Target, Flavin reductase like domain-containing protein: MEFDLPSLNNKDRYKLLTSTIIPRPIALVSTIDEDGTLNCAPYSFFNAFSEDPPVCVLGIQRRPDLKPKDTSRLIRDGGEFVVNLVDMRIAEGMNISAIDFDPEIDEFDLAGFTPVASRKVAPPRIGEAPVAFECRRTVTLQLSAERDLVVGEILHMHAREGLIDPETLYLDRDQYDVVGRLYADLYAPLRDVFQLKRWEPDDYLAAHGLDAAGRPIDNDKT

Starting minibinder: DDEEFMERFVDLGAAISRRHRRDGGSIEELREYLTRFVRRAFRMYGIDDEALVQRIIERALAQ

Here is the predicted structure of the unmutated complex.
């Protein structure tokens, strides 16, 4: 079956993209406005895109009413934000933060989140989050009237105590019950992992009876 | 350092305080809110120092 995406409306494009590109990592973004109001909202158009420089990218919506206090405006215009990653412990609070409350509502308090001061940026991190990245916006690309891409340089990282081995920097998978976004209101934890061996070329060829051209070796004389 | 990190809490508290006062909120309600969040955040860092909590709050309110 085939779909001509340019001929579809935005709702149908969104449906096809968000139901097939799964699981998506979740950026629960926290911000503070000029008046001191705390905001947070989840974004699932998100990933890490470079280690040098260390960056993440968000796909954010442009609000039609151009309200100055929403999280998307604060990411784009304020230039500083915190990406809080989402595990099972904070998934319900994240879902509460996604509700489109009036701007005067304290989403941190309703979600049960503790604002914790960041080291390098003005917005707080969510203390309950397993991992937090303190970000500065470096690039904004307008894709359309309704969507921007924002590149955030990652200036500082927080991790829950015991989550990362301080000597090896490897993550303890048993303590990181991370949540991915599926379509609609569905989410999934990362479970039932499996391993695929990453072969060196010569090792693969030898183990599978292949010559340097990747062709079967004649086994008549072993 | 620790002093630079504590100044971040003062700055966050001061920003929150500007909003509360503009909305006509009471100083006592603001003090209670700031105390609750600073204490909770300190517990997450394993810091048990109520005198430091109160110094941060007083400095934030003085902004």
């Amino acid at each position: 079956m085939e779909f001509d995406l340019p001929s579809l409306n935005n709702k149908d494009r969104y449906k096809l993209l968000t139901s097939t590109i799964i699981p998506r990592p979740i950026a629960l973004v926290s911000t503070i406005d000029e008046d001191g109001t705390l905001n947070c909202a989840p974004y699932s158009f998100f990933n890490a895109f470079s280690e040098d420089p260390p960056v993440c990218v968000l796909g954010i919506q442009r609000r039609p009413d151009l309200k100055p206090k929403d999280t998307s405006r604060l990411i784009r215009d304020g230039g500083e934000f915190v990406v809080n990653l989402v595990d099972m412990r904070i998934a319900e609070g994240m879902n509460i933060s996604a509700i489109d409350f009036d701007p005067e509502i304290d989403e941190f308090d309703l979600a049960g989140f503790t604002p914790v001061a960041s080291r390098k940026v003005a917005p707080p991190r969510i203390g309950e989050a397993p991992v937090a990245f303190e970000c500065r916006r470096t690039v904004t690309l307008q894709l359309s009237a309704e969507r921007d891409l924002v590149v955030g340089e990652i200036l500082h990282m927080h991790a829950r105590e015991g989550l990362i081995d301080p000597e090896t920097l490897y993550l303890d998978r048993d303590q990181y019950d991370v949540v991915g976004r599926l379509y609609a209101d569905l989410y999934a934890p990362l479970r039932d992992v499996f391993q695929l061996k990453r072969w060196e070329p010569d090792d693969y060829l030898a183990a599978h009876g292949l010559d340097a051209a990747g062709r079967p070796i004649d086994n008549d004389k072993t | 350092d620790d002093e630079e990190f504590m100044e971040r809490f003062v700055d966050l508290g001061a920003a929150i305080s500007r909003r509360h006062r503009r909305d006509g909120g009471s100083i006592e309600e603001l003090r209670e809110y700031l105390t609750r969040f600073v204490r909770r955040a300190f517990r997450m860092y394993g810091i048990d120092d109520e005198a430091l909590v109160q110094r941060i709050i007083e400095r934030a309110l003085a902004q």

All structures and binding effects described here were predicted by computation, and none was measured.

## Step 1: G13L and F37R

The binder received G13L in helix 1 and F37R in helix 2. Neither original residue had assignable contacts, because the starting design could not be placed reliably on the target. Predicted binding was reduced. The variant also lacked a dependable placement, leaving no structural explanation, and the starting design remained the current lead.

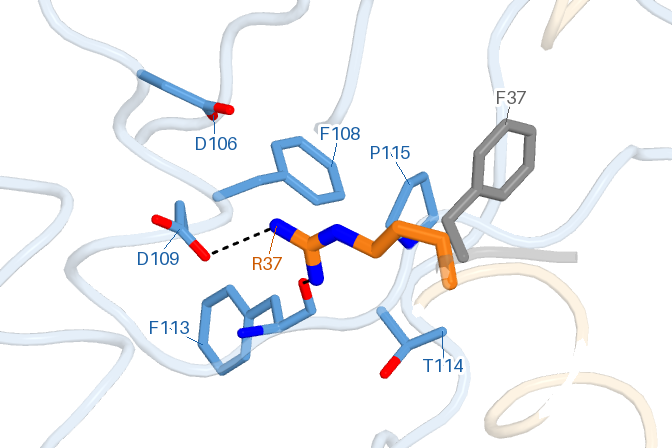
F37R near target D106, F108, D109, F113, T114 and P115, with the old side chain in gray, the new one in orange and target residues in blue. The close-ups each come from a single predicted structure, whose polar contacts are dashed; some don't hold up in repeat predictions, and the text doesn't count them.

## Step 2: F5L and G13S

Two helix 1 edits, F5L and G13S, were made in the still unplaced starting design. The variant scored above it and became the current lead. The binder now adopted a defined pose, with L5 against target R119 and S13 making no consistent target contact. Leucine may have fitted better beside the arginine, or serine may have steadied the helix relative to glycine, but the effects were not separated.

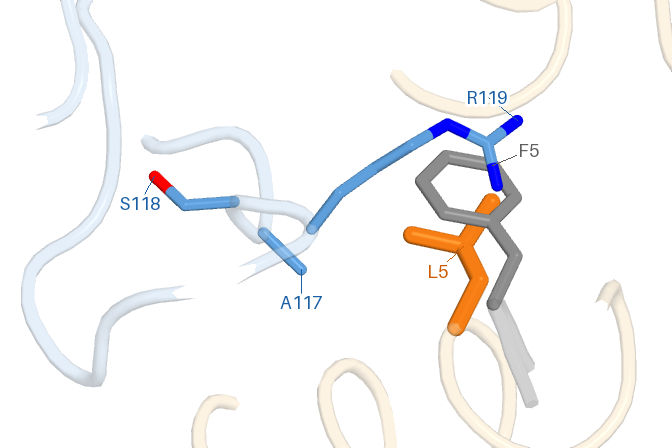
F5L beside target A117, S118 and R119.

## Step 3: R18M, R40D and Y45K

This step combined R18M, R40D and Y45K. In helix 1, R18 had grazed target D35 and G36. In helix 2, R40 had lain against and hydrogen-bonded to target T114 and formed a salt bridge with E128, while Y45 had contacted target V116, R119 and H158 and bonded to the A117 backbone.

Predicted binding was greatly reduced, and no reliable pose remained. Placing aspartate near target E128 could have caused repulsion, although any of the edits might have contributed.

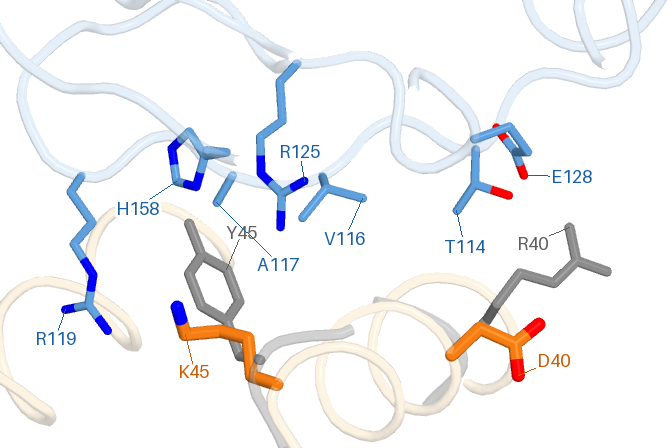
Y45K and R40D overlaid on the earlier pose, with target T114, V116, A117, R119, R125, E128 and H158.

## Step 4: R8F and R40P

R8F replaced a helix 1 arginine that lay along target R119, K120 and V121, hydrogen-bonding to the backbones of R119 and V121. R40P replaced the partner of target T114 and E128. The variant scored far below the current lead and could not be placed with confidence. Neither new side chain could donate hydrogen bonds, and proline may also have distorted helix 2.

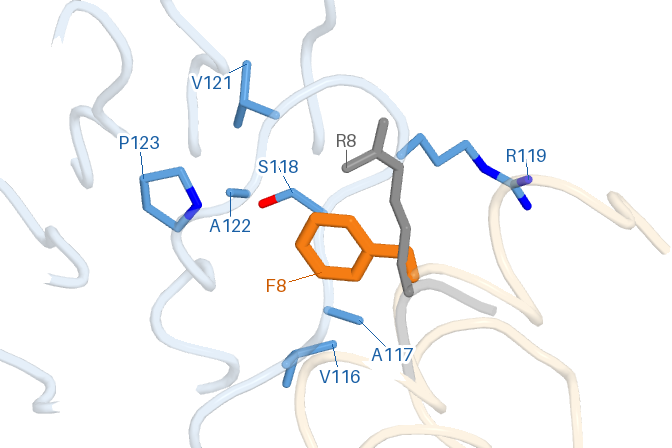
R8F overlaid on the earlier pose, with target V116 to R119 and V121 to P123.

## Step 5: A15L, R18Q and F37Y

Before the edits A15L, R18Q and F37Y, binder A15 had rested on target G36, R18 had brushed target D35 and G36, and F37 had sat against target P115. By the model, the variant was much less likely to bind. Its placement became uncertain. Crowding by the larger residues at 15 or 37 was a plausible cause, but no edit could be singled out.

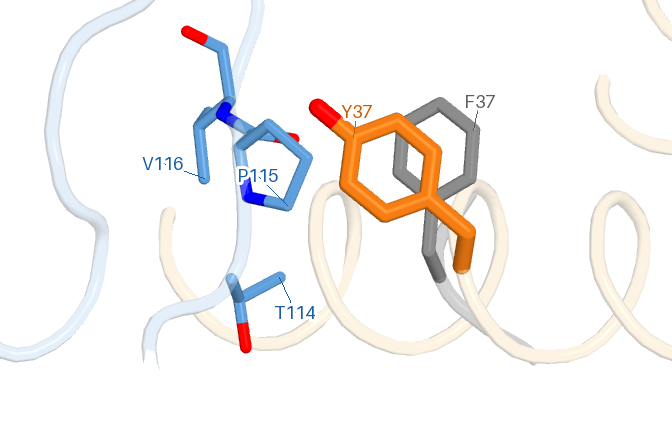
F37Y overlaid on the earlier pose, with target T114, P115 and V116.

## Step 6: R19K

R19K shortened a helix 1 side chain that leaned on target E104 and hydrogen-bonded to the P103 and E104 backbones. Predicted binding was essentially unchanged, and the edit was not kept. K19 only skimmed target E104, while binder F37 gained contact with target T114. The arginine's hydrogen bonds apparently contributed little, or their loss was offset.

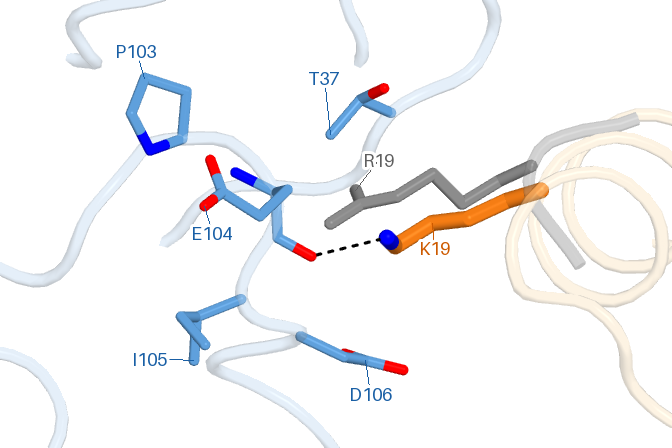
R19K with target T37 and P103 to D106.

## Step 7: M44F

In helix 2, M44F replaced a methionine whose only target contact was G127. The variant was predicted to bind far better and became the current lead. F44 spanned target T114, V116, G127 and E128, and binder L5 gained contact with target A117. The broad, rigid ring probably covered this loop surface more fully than the flexible methionine had.

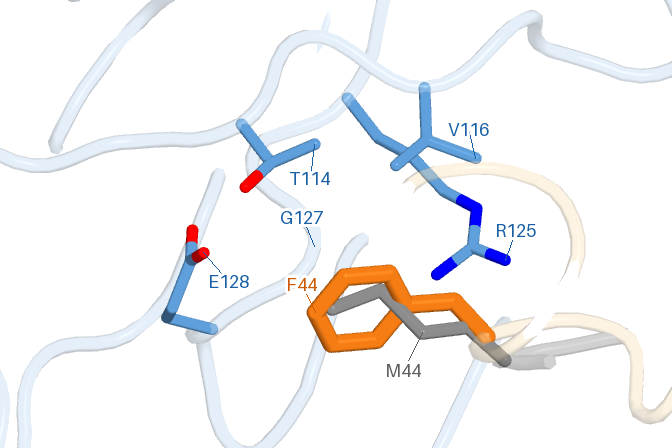
M44F among target T114, V116, R125, G127 and E128.

## Step 8: R8A

R8A truncated the arginine that now lay against target R119, K120 and V121 and hydrogen-bonded to the backbone of each. The design scored below the current lead. A8 made only marginal contact with target A117 and S118, and binder L5 lost its contact with A117. This isolated edit suggested that arginine's reach and hydrogen-bond donors helped hold the target loop.

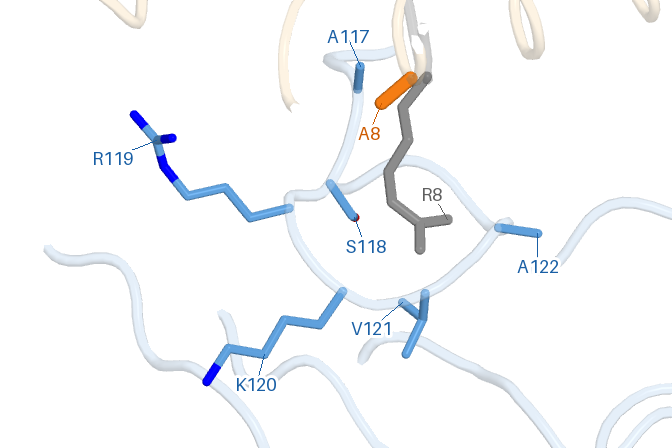
R8A beside target A117 to A122.

## Step 9: R19K

R19K was tried in the F44 background, where R19 contacted target E104 and bonded to the backbones of P103, E104 and I105. The variant scored about level with the current lead, which was retained. Lysine kept the bond to target E104 and met D106, while binder R18 gained a bond to the target D35 backbone. Either long, positive side chain seemed to suit this acidic region.

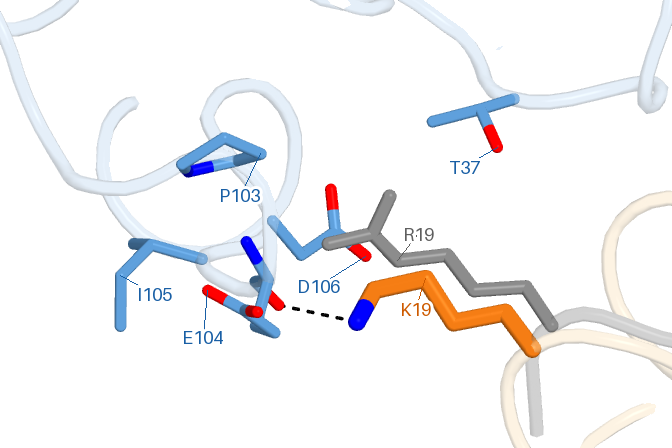
R19K near target T37, P103, E104, I105 and D106.

## Step 10: S17A and R22K

Helix 1 received S17A and R22K. S17 had no persistent target contact, and R22 only just reached target D35 and T37. Predicted binding stayed about the same, and neither edit was carried forward. Neither new residue engaged the target steadily, consistent with peripheral roles in this design.

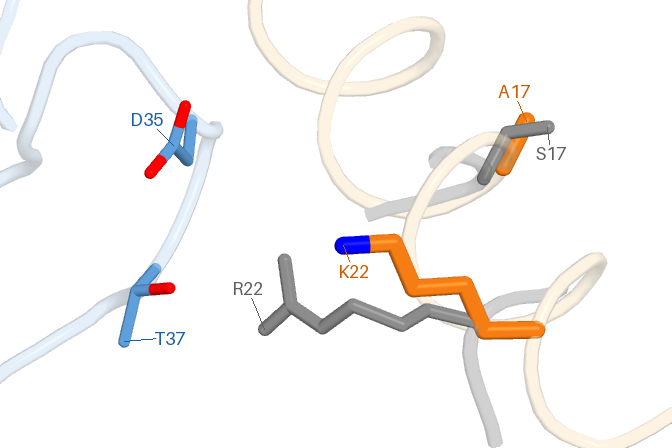
R22K and S17A with target D35 and T37.

## Step 11: A15T

A15T enlarged the helix 1 alanine that rested on target G36. The resulting design was predicted to bind worse. T15 touched target I32 as well as G36, but binder R19 lost its hydrogen bond to the target E104 backbone. Threonine's branching and weaker preference for helices may have cost more than the added contact supplied.

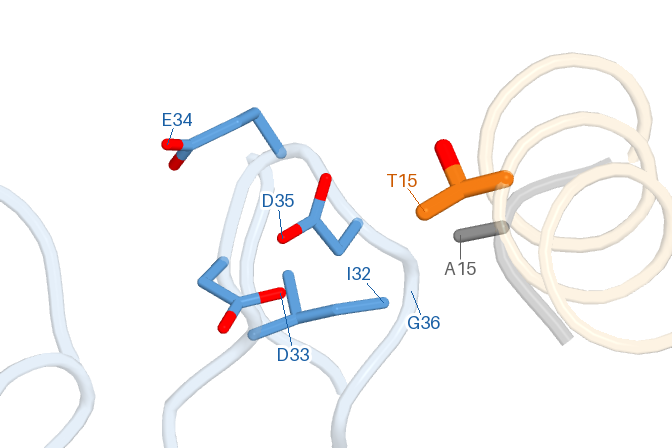
A15T beside target I32 to G36.

## Step 12: R22K

R22K was made alone, replacing the arginine at the fringe of target D35 and T37. By the model, the variant was about as likely to bind as the current lead, and it was not adopted. K22 lightly brushed target E104, apparently trading one marginal interaction for another.

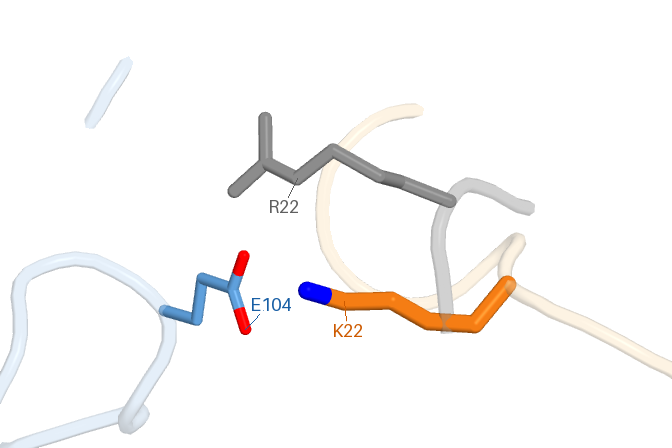
R22K near target E104, with the old binder overlaid on the new pose.

## Step 13: I16L, R22K and F37L

I16L and R22K in helix 1 were combined with F37L in helix 2. I16 had made glancing contact with target L38 and P115, as had R22 with target D35 and T37, while F37 had rested on target P115. Predicted binding was improved, and all three edits entered the current lead.

L16 now sat against target L38, K22 formed a salt bridge with target D35, and L37 still met target P115. Binder R19 gained a hydrogen bond to target T37, while binder A15 lost contact with target G36. Closer nonpolar packing and the charge pair could both have helped, but this step alone could not apportion the gain.

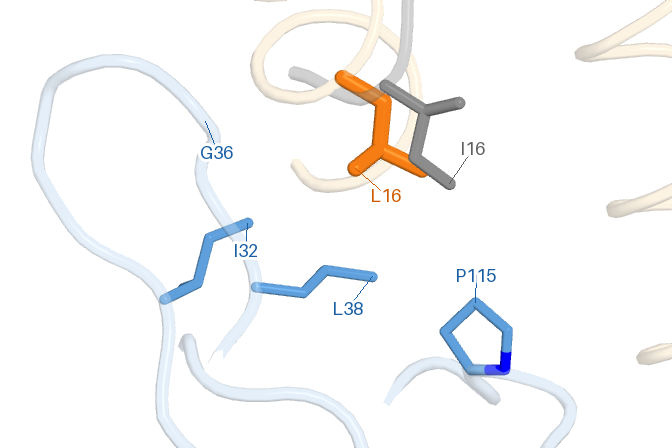
I16L with target I32, G36, L38 and P115.

## Step 14: F44H

F44H put a smaller, more polar ring at the position covering target T114, V116, G127 and E128. The model rated this design less likely to bind. H44 lost target T114 but kept the other contacts and bonded to the G127 backbone, and binder R19 gained a bond to the target P103 backbone. Broad nonpolar coverage appeared to matter more than these added hydrogen bonds.

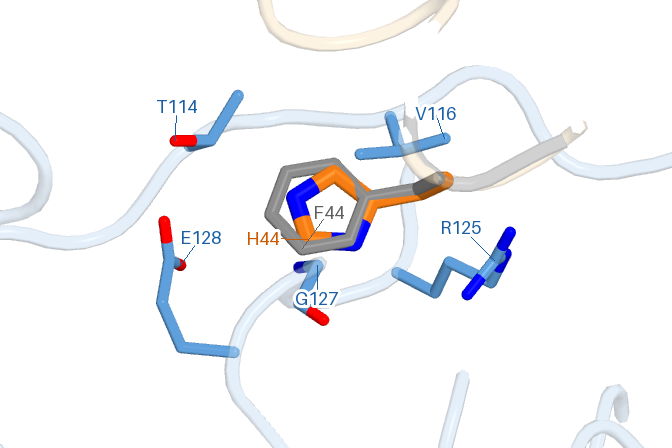
F44H among target T114, V116, R125, G127 and E128.

## Step 15: Y45D

Y45D removed a helix 2 tyrosine that lay against target V116 and H158 and bonded to the A117 backbone. Predicted binding was roughly unchanged, and Y45 was retained. D45 instead formed a salt bridge with target R125, which may have compensated for the lost ring. Binder R8 also rearranged, gaining a bond to the target S118 backbone while losing its backbone bonds to R119 and K120 and its packing against K120.

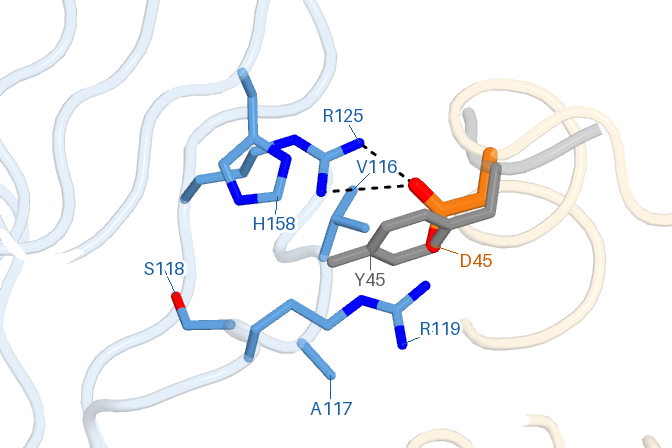
Y45D with target V116 to R119, R125 and H158.

## Step 16: F44Y

F44Y added a hydroxyl to the ring spanning target T114, V116, G127 and E128. The variant scored on a par with the current lead, so F44 stayed. Tyrosine preserved all those contacts and added a hydrogen bond to target E128. The shared six-membered ring probably supplied most of the benefit.

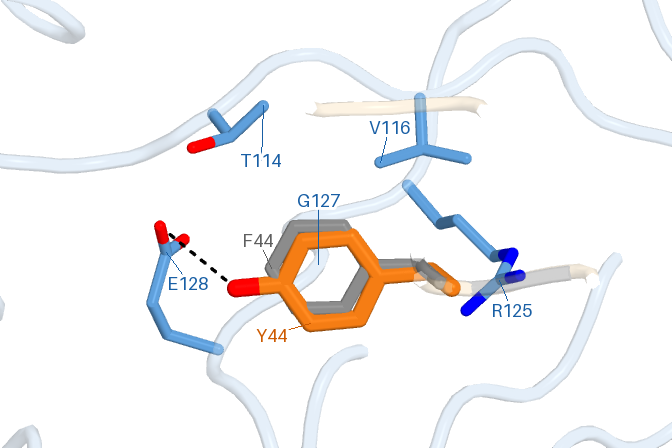
F44Y among target T114, V116, R125, G127 and E128.

## Step 17: L37F

L37F restored the original residue where leucine had contacted target P115. Predicted binding was reduced, and the reversion was discarded. F37 also met P115, and binder D2 gained a salt bridge with target R119, so the contacts did not explain the decline. The comparison did isolate a preference for leucine in this background, perhaps reflecting an easier fit.

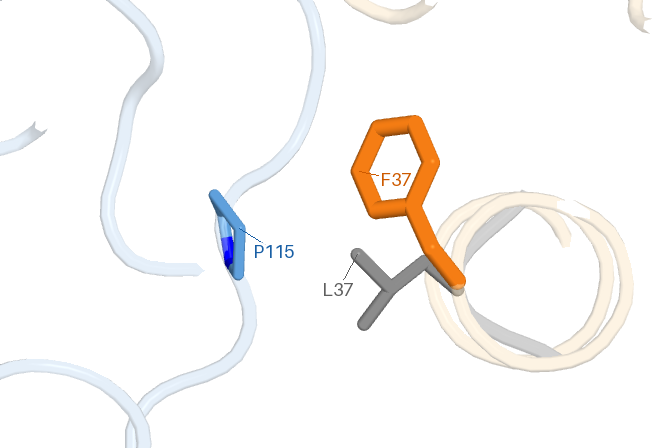
L37F beside target P115.

## Final design and predicted preferences

The best design came from step 13, carried F5L, G13S, I16L, R22K, F37L and M44F, and scored far above the start, with a confidently modelled interface.

Final sequence: DDEELMERFVDLSAALSRRHRKDGGSIEELREYLTRLVRRAFRFYGIDDEALVQRIIERALAQ

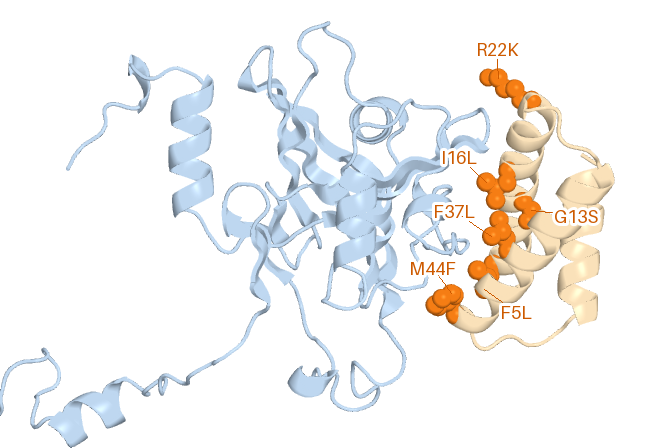
The final complex, with the target in pale blue, the binder in pale orange and side chains that differ from the start as orange spheres.

The predictions favored a binder that laid nonpolar side chains across the target's loops and flanked them with long, positive residues. The clearest preferences were phenylalanine or tyrosine at binder position 44, covering target T114, V116, G127 and E128; arginine at 8, reaching the target backbone from R119 to V121; and leucine at 37, against target P115.

Support for binder L5 on target R119, L16 on target L38, K22 beside target D35 and R40 beside target T114 and E128 came from combined edits and was less certain. Binder F9, L12 and A41 completed the nonpolar face over target V116, A117 and P124, but were never varied. Position 19 tolerated lysine, and position 45 tolerated aspartate.

The predictions disfavored alanine at 8, threonine at 15, phenylalanine at 37, and methionine or histidine at 44, as well as the combinations that put arginine or tyrosine at 37, or aspartate or proline at 40. At position 44, they rewarded broad aromatic coverage and showed no net gain from an added hydrogen bond.